Nanobody design against a Flavobacterium DUF6876 family protein

The target is a DUF6876 family protein from Flavobacterium, or possibly one domain of it. Its site combines helical residues Trp46, Asp49 and Ile50, a strand from Gln105 to Ser110, and loop residues Glu43 and Asp111.

Target sequence: MGTQVLSANDSLKGYHGGEKIFINPTTKIQYTEGIREIAIKSESFWFLDIIASYQKELRNESFQAWKLEREYSYSLVNDIKVVGQRKSCFNIVCEDGNDKVLINQHLIFSDFPFDEYIVWSIDGIIILPAEY

Starting nanobody: QVQLVESGGGLVQAGGSLRLSCAASGRTISTYNMAWFRQAPGKEREFVAAVFWKGNTFYADSVKGRFTISRDNAKNTVFLQMNSLKPEDTAVYYCAAILLKPVSSTPDFWSYWGQGTQVTVSS

Predicted structure:
Amino acid sequence: MGTQVLSANDSLKGYHGGEKIFINPTTKIQYTEGIREIAIKSESFWFLDIIASYQKELRNESFQAWKLEREYSYSLVNDIKVVGQRKSCFNIVCEDGNDKVLINQHLIFSDFPFDEYIVWSIDGIIILPAEY
Amino acid sequence: QVQLVESGGGLVQAGGSLRLSCAASGRTISTYNMAWFRQAPGKEREFVAAVFWKGNTFYADSVKGRFTISRDNAKNTVFLQMNSLKPEDTAVYYCAAILLKPVSSTPDFWSYWGQGTQVTVSS
């Protein structure tokens, strides 16, 4: 069954970009209203905490593209991969703007409800790509 | 703050069994994900098993079928039943906890750690 990828980026009904910036008081990570809305609705503030945990290591990377991506099982039909069941494991990948992988973190389990979620860090502020 | 204290380690012959306990204090663990990690001398700390706060369990390939993680929220305790022990299971075993985050095999993402308990498996 070839199914549509469920993107957290598409989950905001009627969202209009705002200028308000929020800050996590513990990690000091900064983020937009759109990021906050998704984190509340999908219980995914932990994703921002993970991004924050890498910021000392990535201090020289002013642009970071982060992707949270669900794994799928596959079967081979005539040497072609056929997407099977949605797994509960995920990968978190950070790339720079030049297709270089900076971080690759495997999650063995998450109840995150979507299949993918893409956010950018630009000068220390986490935004949705559509907010750029 | 959550404090974690492991017990139940010791010396055992290969093929034997041990049951490790991790007693938590300071807060109830009912909403925490709990895990066991281990570290052999000269090696990095490695993931052994985890139990999600809703009960799902996860195991490293090297221990699947031999180890069982469980939790008793009423006793605020997590257990690791280790059967069919091998000399390569020799390590210090650590209990770890994290509040309502995904389960990761990476040690750096766990918030609270016990002091560890030594398990030694002799041939």

Numbering is sequential along each chain, not by an antibody scheme, and residues belong to the nanobody unless marked as the target's. All structures, gains, losses and ties here are computed, not measured.

At the start, CDR3 reaches both helix and strand, while framework Phe47 and CDR2 residues Phe52 and Phe58 cover the strand's far end. Each round edits the running best and is compared with it.

Round 1. Asparagine goes in place of Pro102 and arginine in place of Ser105, both in CDR3. The proline packs against target Trp46, Leu107 and Ser110, while the serine grazes target Ile108. The variant is a far poorer predicted binder, with no reliable pose. A polar amide may suit the proline's greasy surroundings badly, but the long arginine could also be responsible.

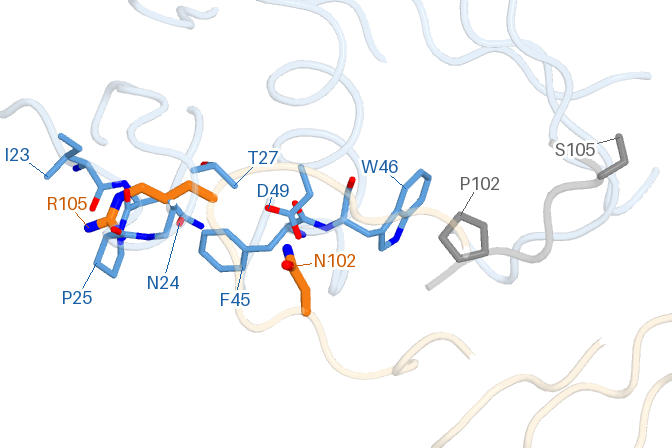
Asn102 and Arg105 laid onto the earlier pose near target Phe45, Trp46 and Asp49, with old side chains gray, new ones orange and target residues blue. In every panel, a dashed line is a polar contact in that particular model; the text counts only contacts that most of the models share.

Round 2. Phenylalanine goes in place of Leu100, a CDR3 residue that just brushes target Trp46. Predicted binding is about unchanged, so the starting design stays. The ring also only brushes that tryptophan, so its extra bulk apparently finds no new surface.

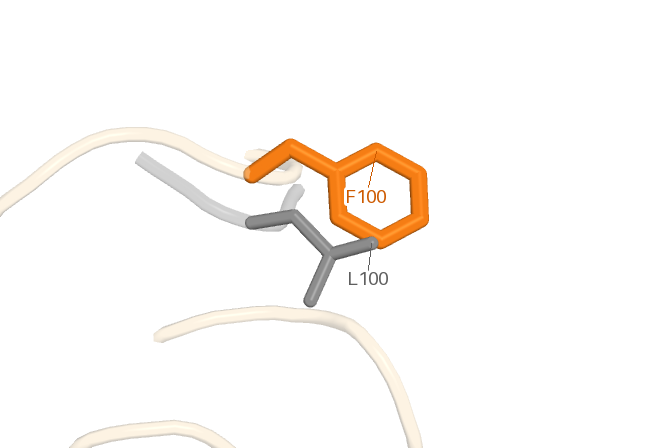
Phenylalanine in place of Leu100, with no target residue close enough to draw.

Round 3. The edit is arginine in place of Lys101, which rests against target Trp46 from CDR3. This is a better predicted binder and becomes the running best. Arginine keeps that contact, packs against target Glu43 and forms salt bridges with target Glu43 and Asp111. The charge is unchanged, so the gain probably comes from the longer reach and broader tip of the guanidinium side chain.

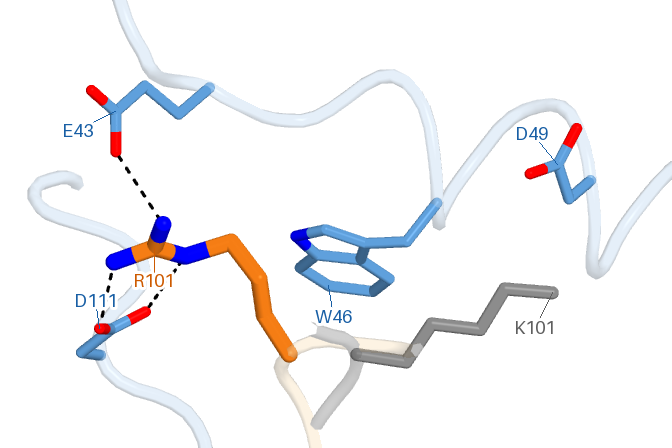
Arginine in place of Lys101, with target Glu43, Trp46, Asp49 and Asp111.

Round 4. CDR3 receives isoleucine in place of Val103 and serine in place of Phe109. The valine packs on target Ile108 and Phe109 and hydrogen-bonds to them backbone to backbone; the nanobody's phenylalanine lies against target Ile50 and Leu107. The result is a far poorer predicted binder. Isoleucine keeps the valine's contacts, whereas serine trades the ring's packing for a hydrogen bond to target Gln105. Arg101 also switches from target Glu43 to Asp49. Lost hydrophobic cover is a plausible cause, though neither edit is isolated.

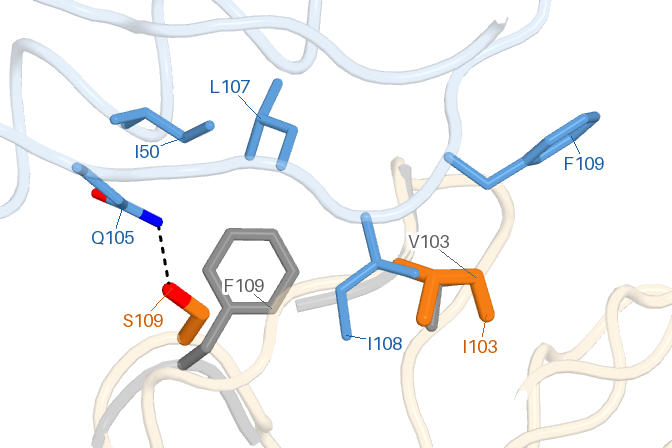
Ile103 and Ser109, with target Ile50, Gln105, Leu107, Ile108 and Phe109.

Round 5. Alanine goes in place of Pro102, which touches target Trp46, Leu107 and Ser110, and glycine in place of Asp108, a CDR3 residue with no lasting target contact. The variant is an equivalent predicted binder and is not kept. Alanine still meets target Trp46 and Leu107, suggesting that the proline ring is dispensable, and glycine stays unengaged. Lys54 gains a salt bridge to target Asp111 and Val103 loses its packing on target Phe109, shifts that may offset each other.

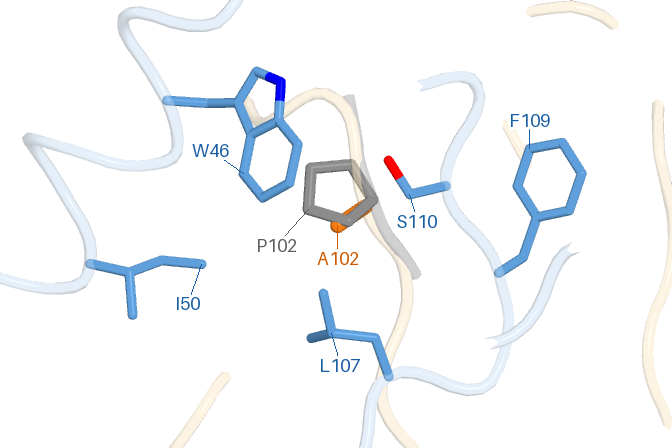
Alanine in place of Pro102, with target Trp46, Leu107 and Ser110.

Round 6. In CDR2, threonine goes in place of Phe52 and glutamate in place of Asn56. The phenylalanine packs on target Phe109, which the asparagine barely reaches. This pair gives a far poorer predicted binder, and no dependable pose emerges. Removing an aromatic partner could hurt, as could adding negative charge near target Asp111.

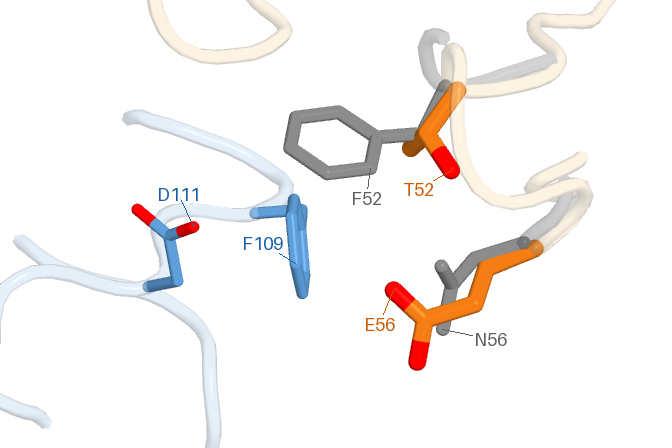
Thr52 and Glu56, with target Phe109 and Asp111.

Round 7. The edits are tryptophan in place of Arg101 and glycine in place of Ser104, both in CDR3. Arginine packs on target Trp46 and bridges to target Glu43 and Asp111; serine hydrogen-bonds to target Gln105 and the backbone of target His106. The variant is a poorer predicted binder. Tryptophan lies along target Trp46, Asp49 and Ile50, and glycine only grazes target Ile108. The new packing seemingly cannot repay the polar bonds lost at the two positions.

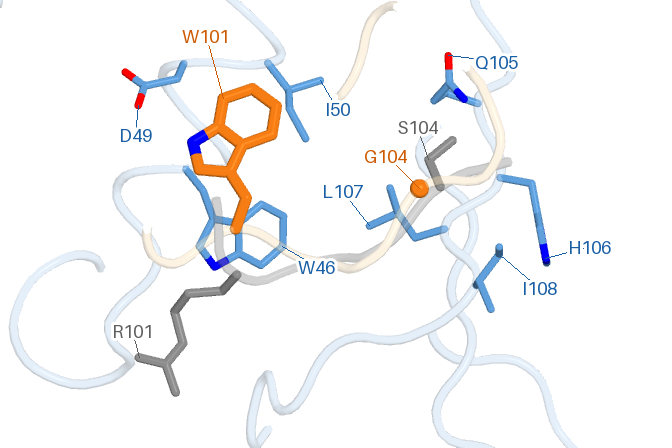
Trp101 and Gly104, with target Trp46, Asp49, Ile50, Gln105, His106 and Ile108.

Round 8. Tyrosine goes in place of Phe52, which packs on target Phe109, and alanine in place of Pro102, which meets target Trp46, Leu107 and Ser110. Together they make a better predicted binder, and both are carried forward. Tyrosine keeps the ring contact and hydrogen-bonds to target Asp111, while alanine retains target Trp46 and Leu107. Lys54 takes over from Arg101 in bridging to target Asp111, Asn56 packs on target Phe109, and Arg101 gains a backbone hydrogen bond to target Ser110. Those gains also accompanied alanine in round 5, so the hydroxyl may make the difference, but it is not tested alone.

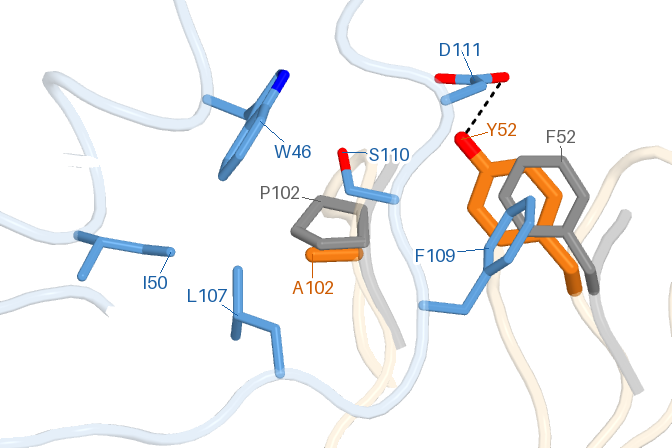
Tyr52 and Ala102, with target Trp46, Leu107, Phe109, Ser110 and Asp111.

Round 9. Asparagine goes in place of Thr106, a CDR3 residue that now only skims target Gln105. As a predicted binder the variant is level with the running best, which stays. Asparagine makes the same faint contact, as might be expected at the rim of an interface.

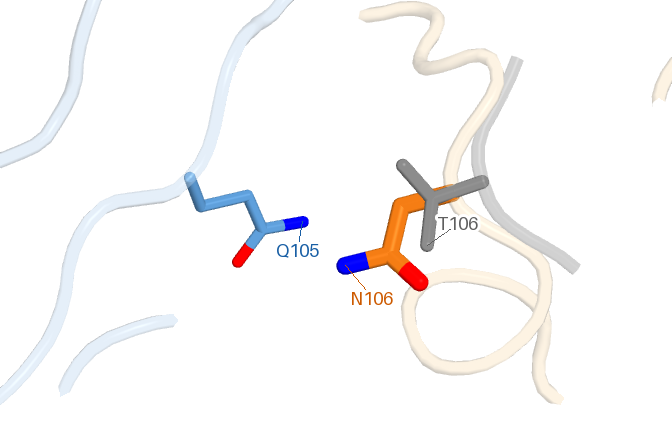
Asparagine in place of Thr106, beside target Gln105.

Round 10. Phenylalanine returns in place of Tyr52, which packs on target Phe109 and hydrogen-bonds to target Asp111. Valine goes in place of Leu100, now resting on target Trp46 and Ile50. The outcome is a comparable predicted binder, and neither edit is kept. The hydrogen bond and the contact with target Ile50 disappear, but Arg101 regains its salt bridge to target Asp111. That may compensate, and it suggests that the ring at 52 matters more than the hydroxyl.

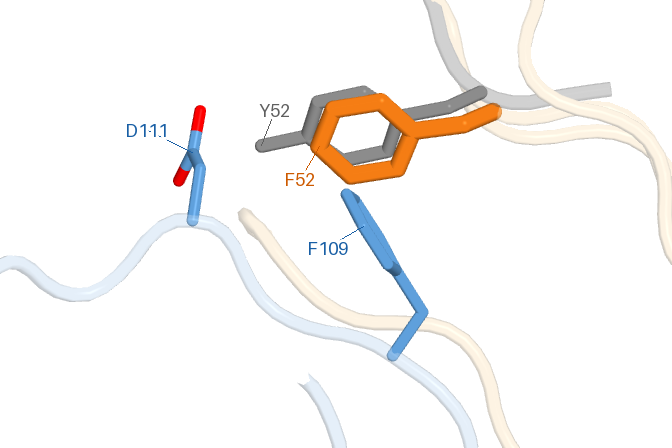
Phenylalanine in place of Tyr52, with target Phe109 and Asp111.

Round 11. CDR2 takes leucine in place of Tyr52 and asparagine in place of Lys54. Both old residues engage target Asp111, by hydrogen bond and salt bridge respectively, and tyrosine also covers target Phe109. A poorer predicted binder results. Leucine still packs on target Phe109 and asparagine grazes it, but neither holds target Asp111. Arg101 bridges to that aspartate again, apparently too little to offset losing both the ring and the lysine's charge.

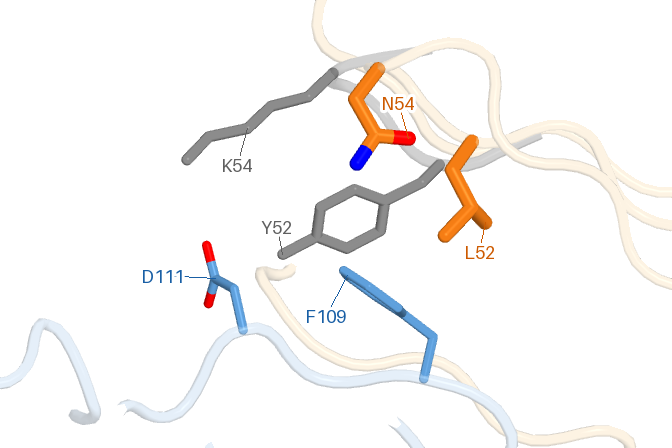
Leu52 and Asn54, with target Phe109 and Asp111.

Round 12. Glycine goes in place of Asn56, which leans on target Phe109, and leucine in place of Ala102, which sits against target Trp46 and Leu107. The variant is a far poorer predicted binder and cannot be placed with confidence. Leucine may crowd a space that suits alanine or proline, while glycine removes a contact and may loosen CDR2.

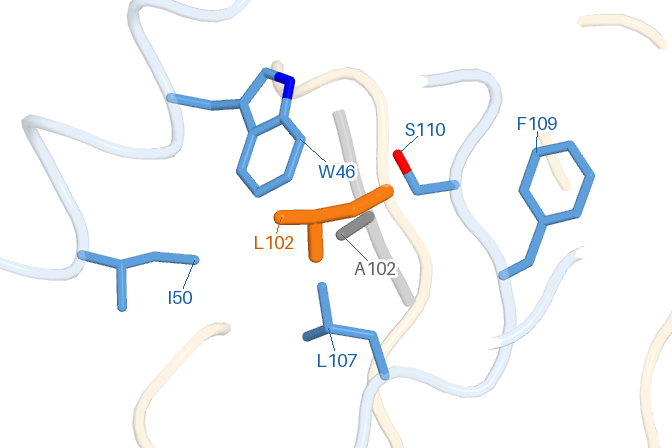
Leucine in place of Ala102, with target Trp46, Ile50, Leu107 and Ser110.

Round 13. The edit is tryptophan in place of Val103, whose backbone and side chain both engage target Ile108 and Phe109. This change alone yields a far poorer predicted binder, with no trustworthy pose. The indole is probably too large to let the backbones approach, whereas isoleucine preserved their pairing in round 4.

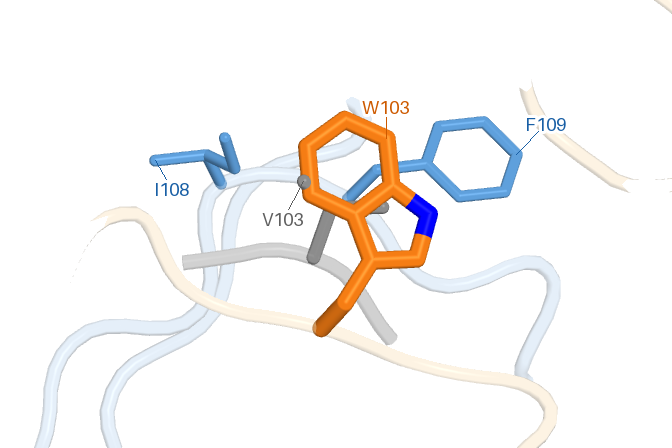
Tryptophan in place of Val103, with target Ile108 and Phe109.

Round 14. CDR3 receives valine in place of Ile98, which has no persistent target contact, and aspartate in place of Thr106, which skims target Gln105. The variant is a better predicted binder and takes over as the running best. Valine stays clear of the target, aspartate only brushes target Gln105, and Ser104 loses its hydrogen bond to that glutamine. The contacts do not explain the gain, and neither edit can be credited alone.

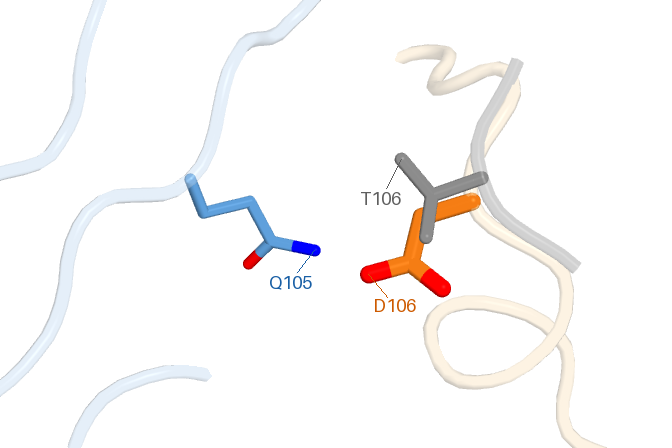
Aspartate in place of Thr106, beside target Gln105.

Round 15. Glycine goes in place of Val103, which pairs with target Ile108 and Phe109, and tyrosine in place of Ser104, which hydrogen-bonds to the backbone of target His106. This makes a far poorer predicted binder, without a credible pose. Glycine gives up side-chain packing and favors strand geometry less than valine, while tyrosine may be too bulky so close to the target backbone.

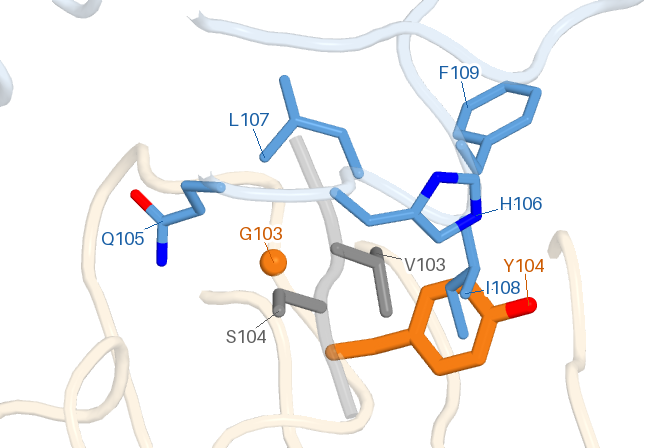
Gly103 and Tyr104 laid onto the earlier pose, beside target Gln105 through Phe109.

Round 16. The edits are leucine in place of Ala102, which contacts target Trp46 and Leu107, and proline in place of Ser104, bonded to the backbone of target His106. The variant is a far poorer predicted binder. Leucine meets target Trp46 and Ser110 but misses target Leu107, and proline, which cannot donate a hydrogen bond, only skims the strand. Ser105 takes up the bond to target His106, but Leu100 leaves the helix and Lys54 loses its salt bridge. Either edit could be displacing the loop.

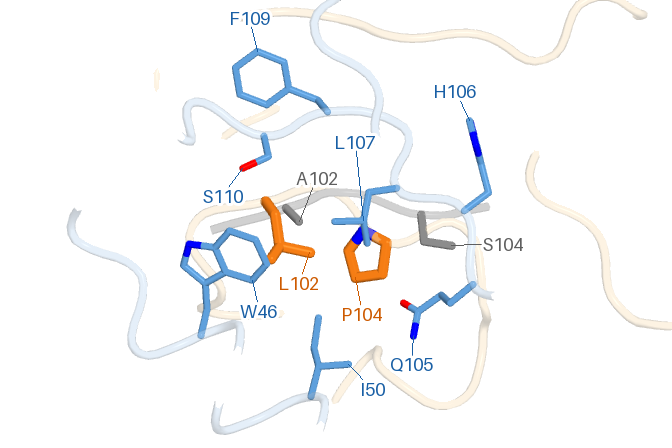
Leu102 and Pro104, with target Trp46, His106, Leu107 and Ser110.

Round 17. Arginine goes in place of Tyr52, which engages target Phe109 and Asp111, and valine in place of Asp106, which brushes target Gln105. The pair is a far poorer predicted binder. Valine packs on target Gln105 and arginine on target Phe109, but arginine forms no salt bridge to target Asp111, and Lys54 loses its own. A flexible cation may substitute badly for the ring, though removing Asp106 could also contribute.

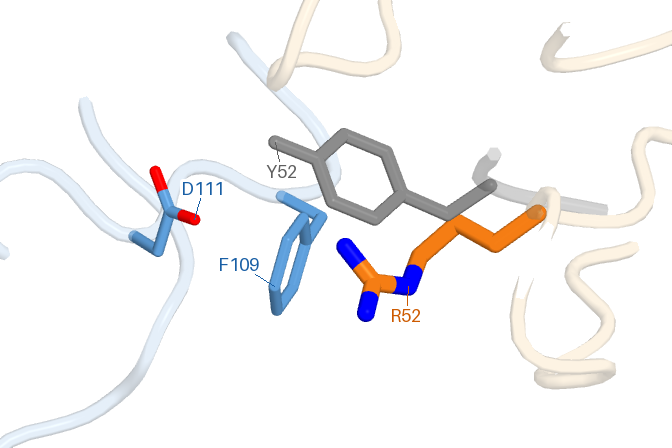
Arginine in place of Tyr52, with target Phe109 and Asp111.

The best design is that of round 14, carrying Tyr52, Val98, Arg101, Ala102 and Asp106. It is a far better predicted binder than the start, with a confidently modelled interface.

Final nanobody: QVQLVESGGGLVQAGGSLRLSCAASGRTISTYNMAWFRQAPGKEREFVAAVYWKGNTFYADSVKGRFTISRDNAKNTVFLQMNSLKPEDTAVYYCAAVLLRAVSSDPDFWSYWGQGTQVTVSS

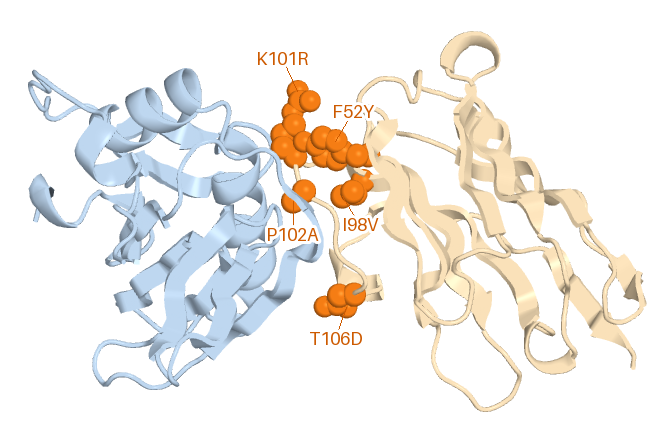
The final complex, with the target pale blue, the nanobody pale orange and side chains that differ from the start as orange spheres.

The predictions favor a CDR3 that pairs with the target's strand through compact residues: alanine or proline at 102 against target Trp46 and Leu107, valine at 103 along target Ile108 and Phe109, and serine at 104 bonded to the backbone of target His106. Around them, they favor hydrophobic cover from Phe47 and Phe58 on target Ile108, tyrosine or phenylalanine at 52 on target Phe109, and the nanobody's Phe109 on target Leu107. Arginine at 101, lying on target Trp46, and lysine at 54 suit the acidic edge around target Asp111. Position 100 tolerates several hydrophobic side chains, and Val98 with Asp106 is favored as a pair, for reasons the contacts leave open.

The clearest thing to avoid is a bulky residue at 103. Variants that put a larger side chain at 102, replace Ser104, or remove the rings at nanobody positions 52 or 109 are also poorer predicted binders, though each of those changes comes with a second edit.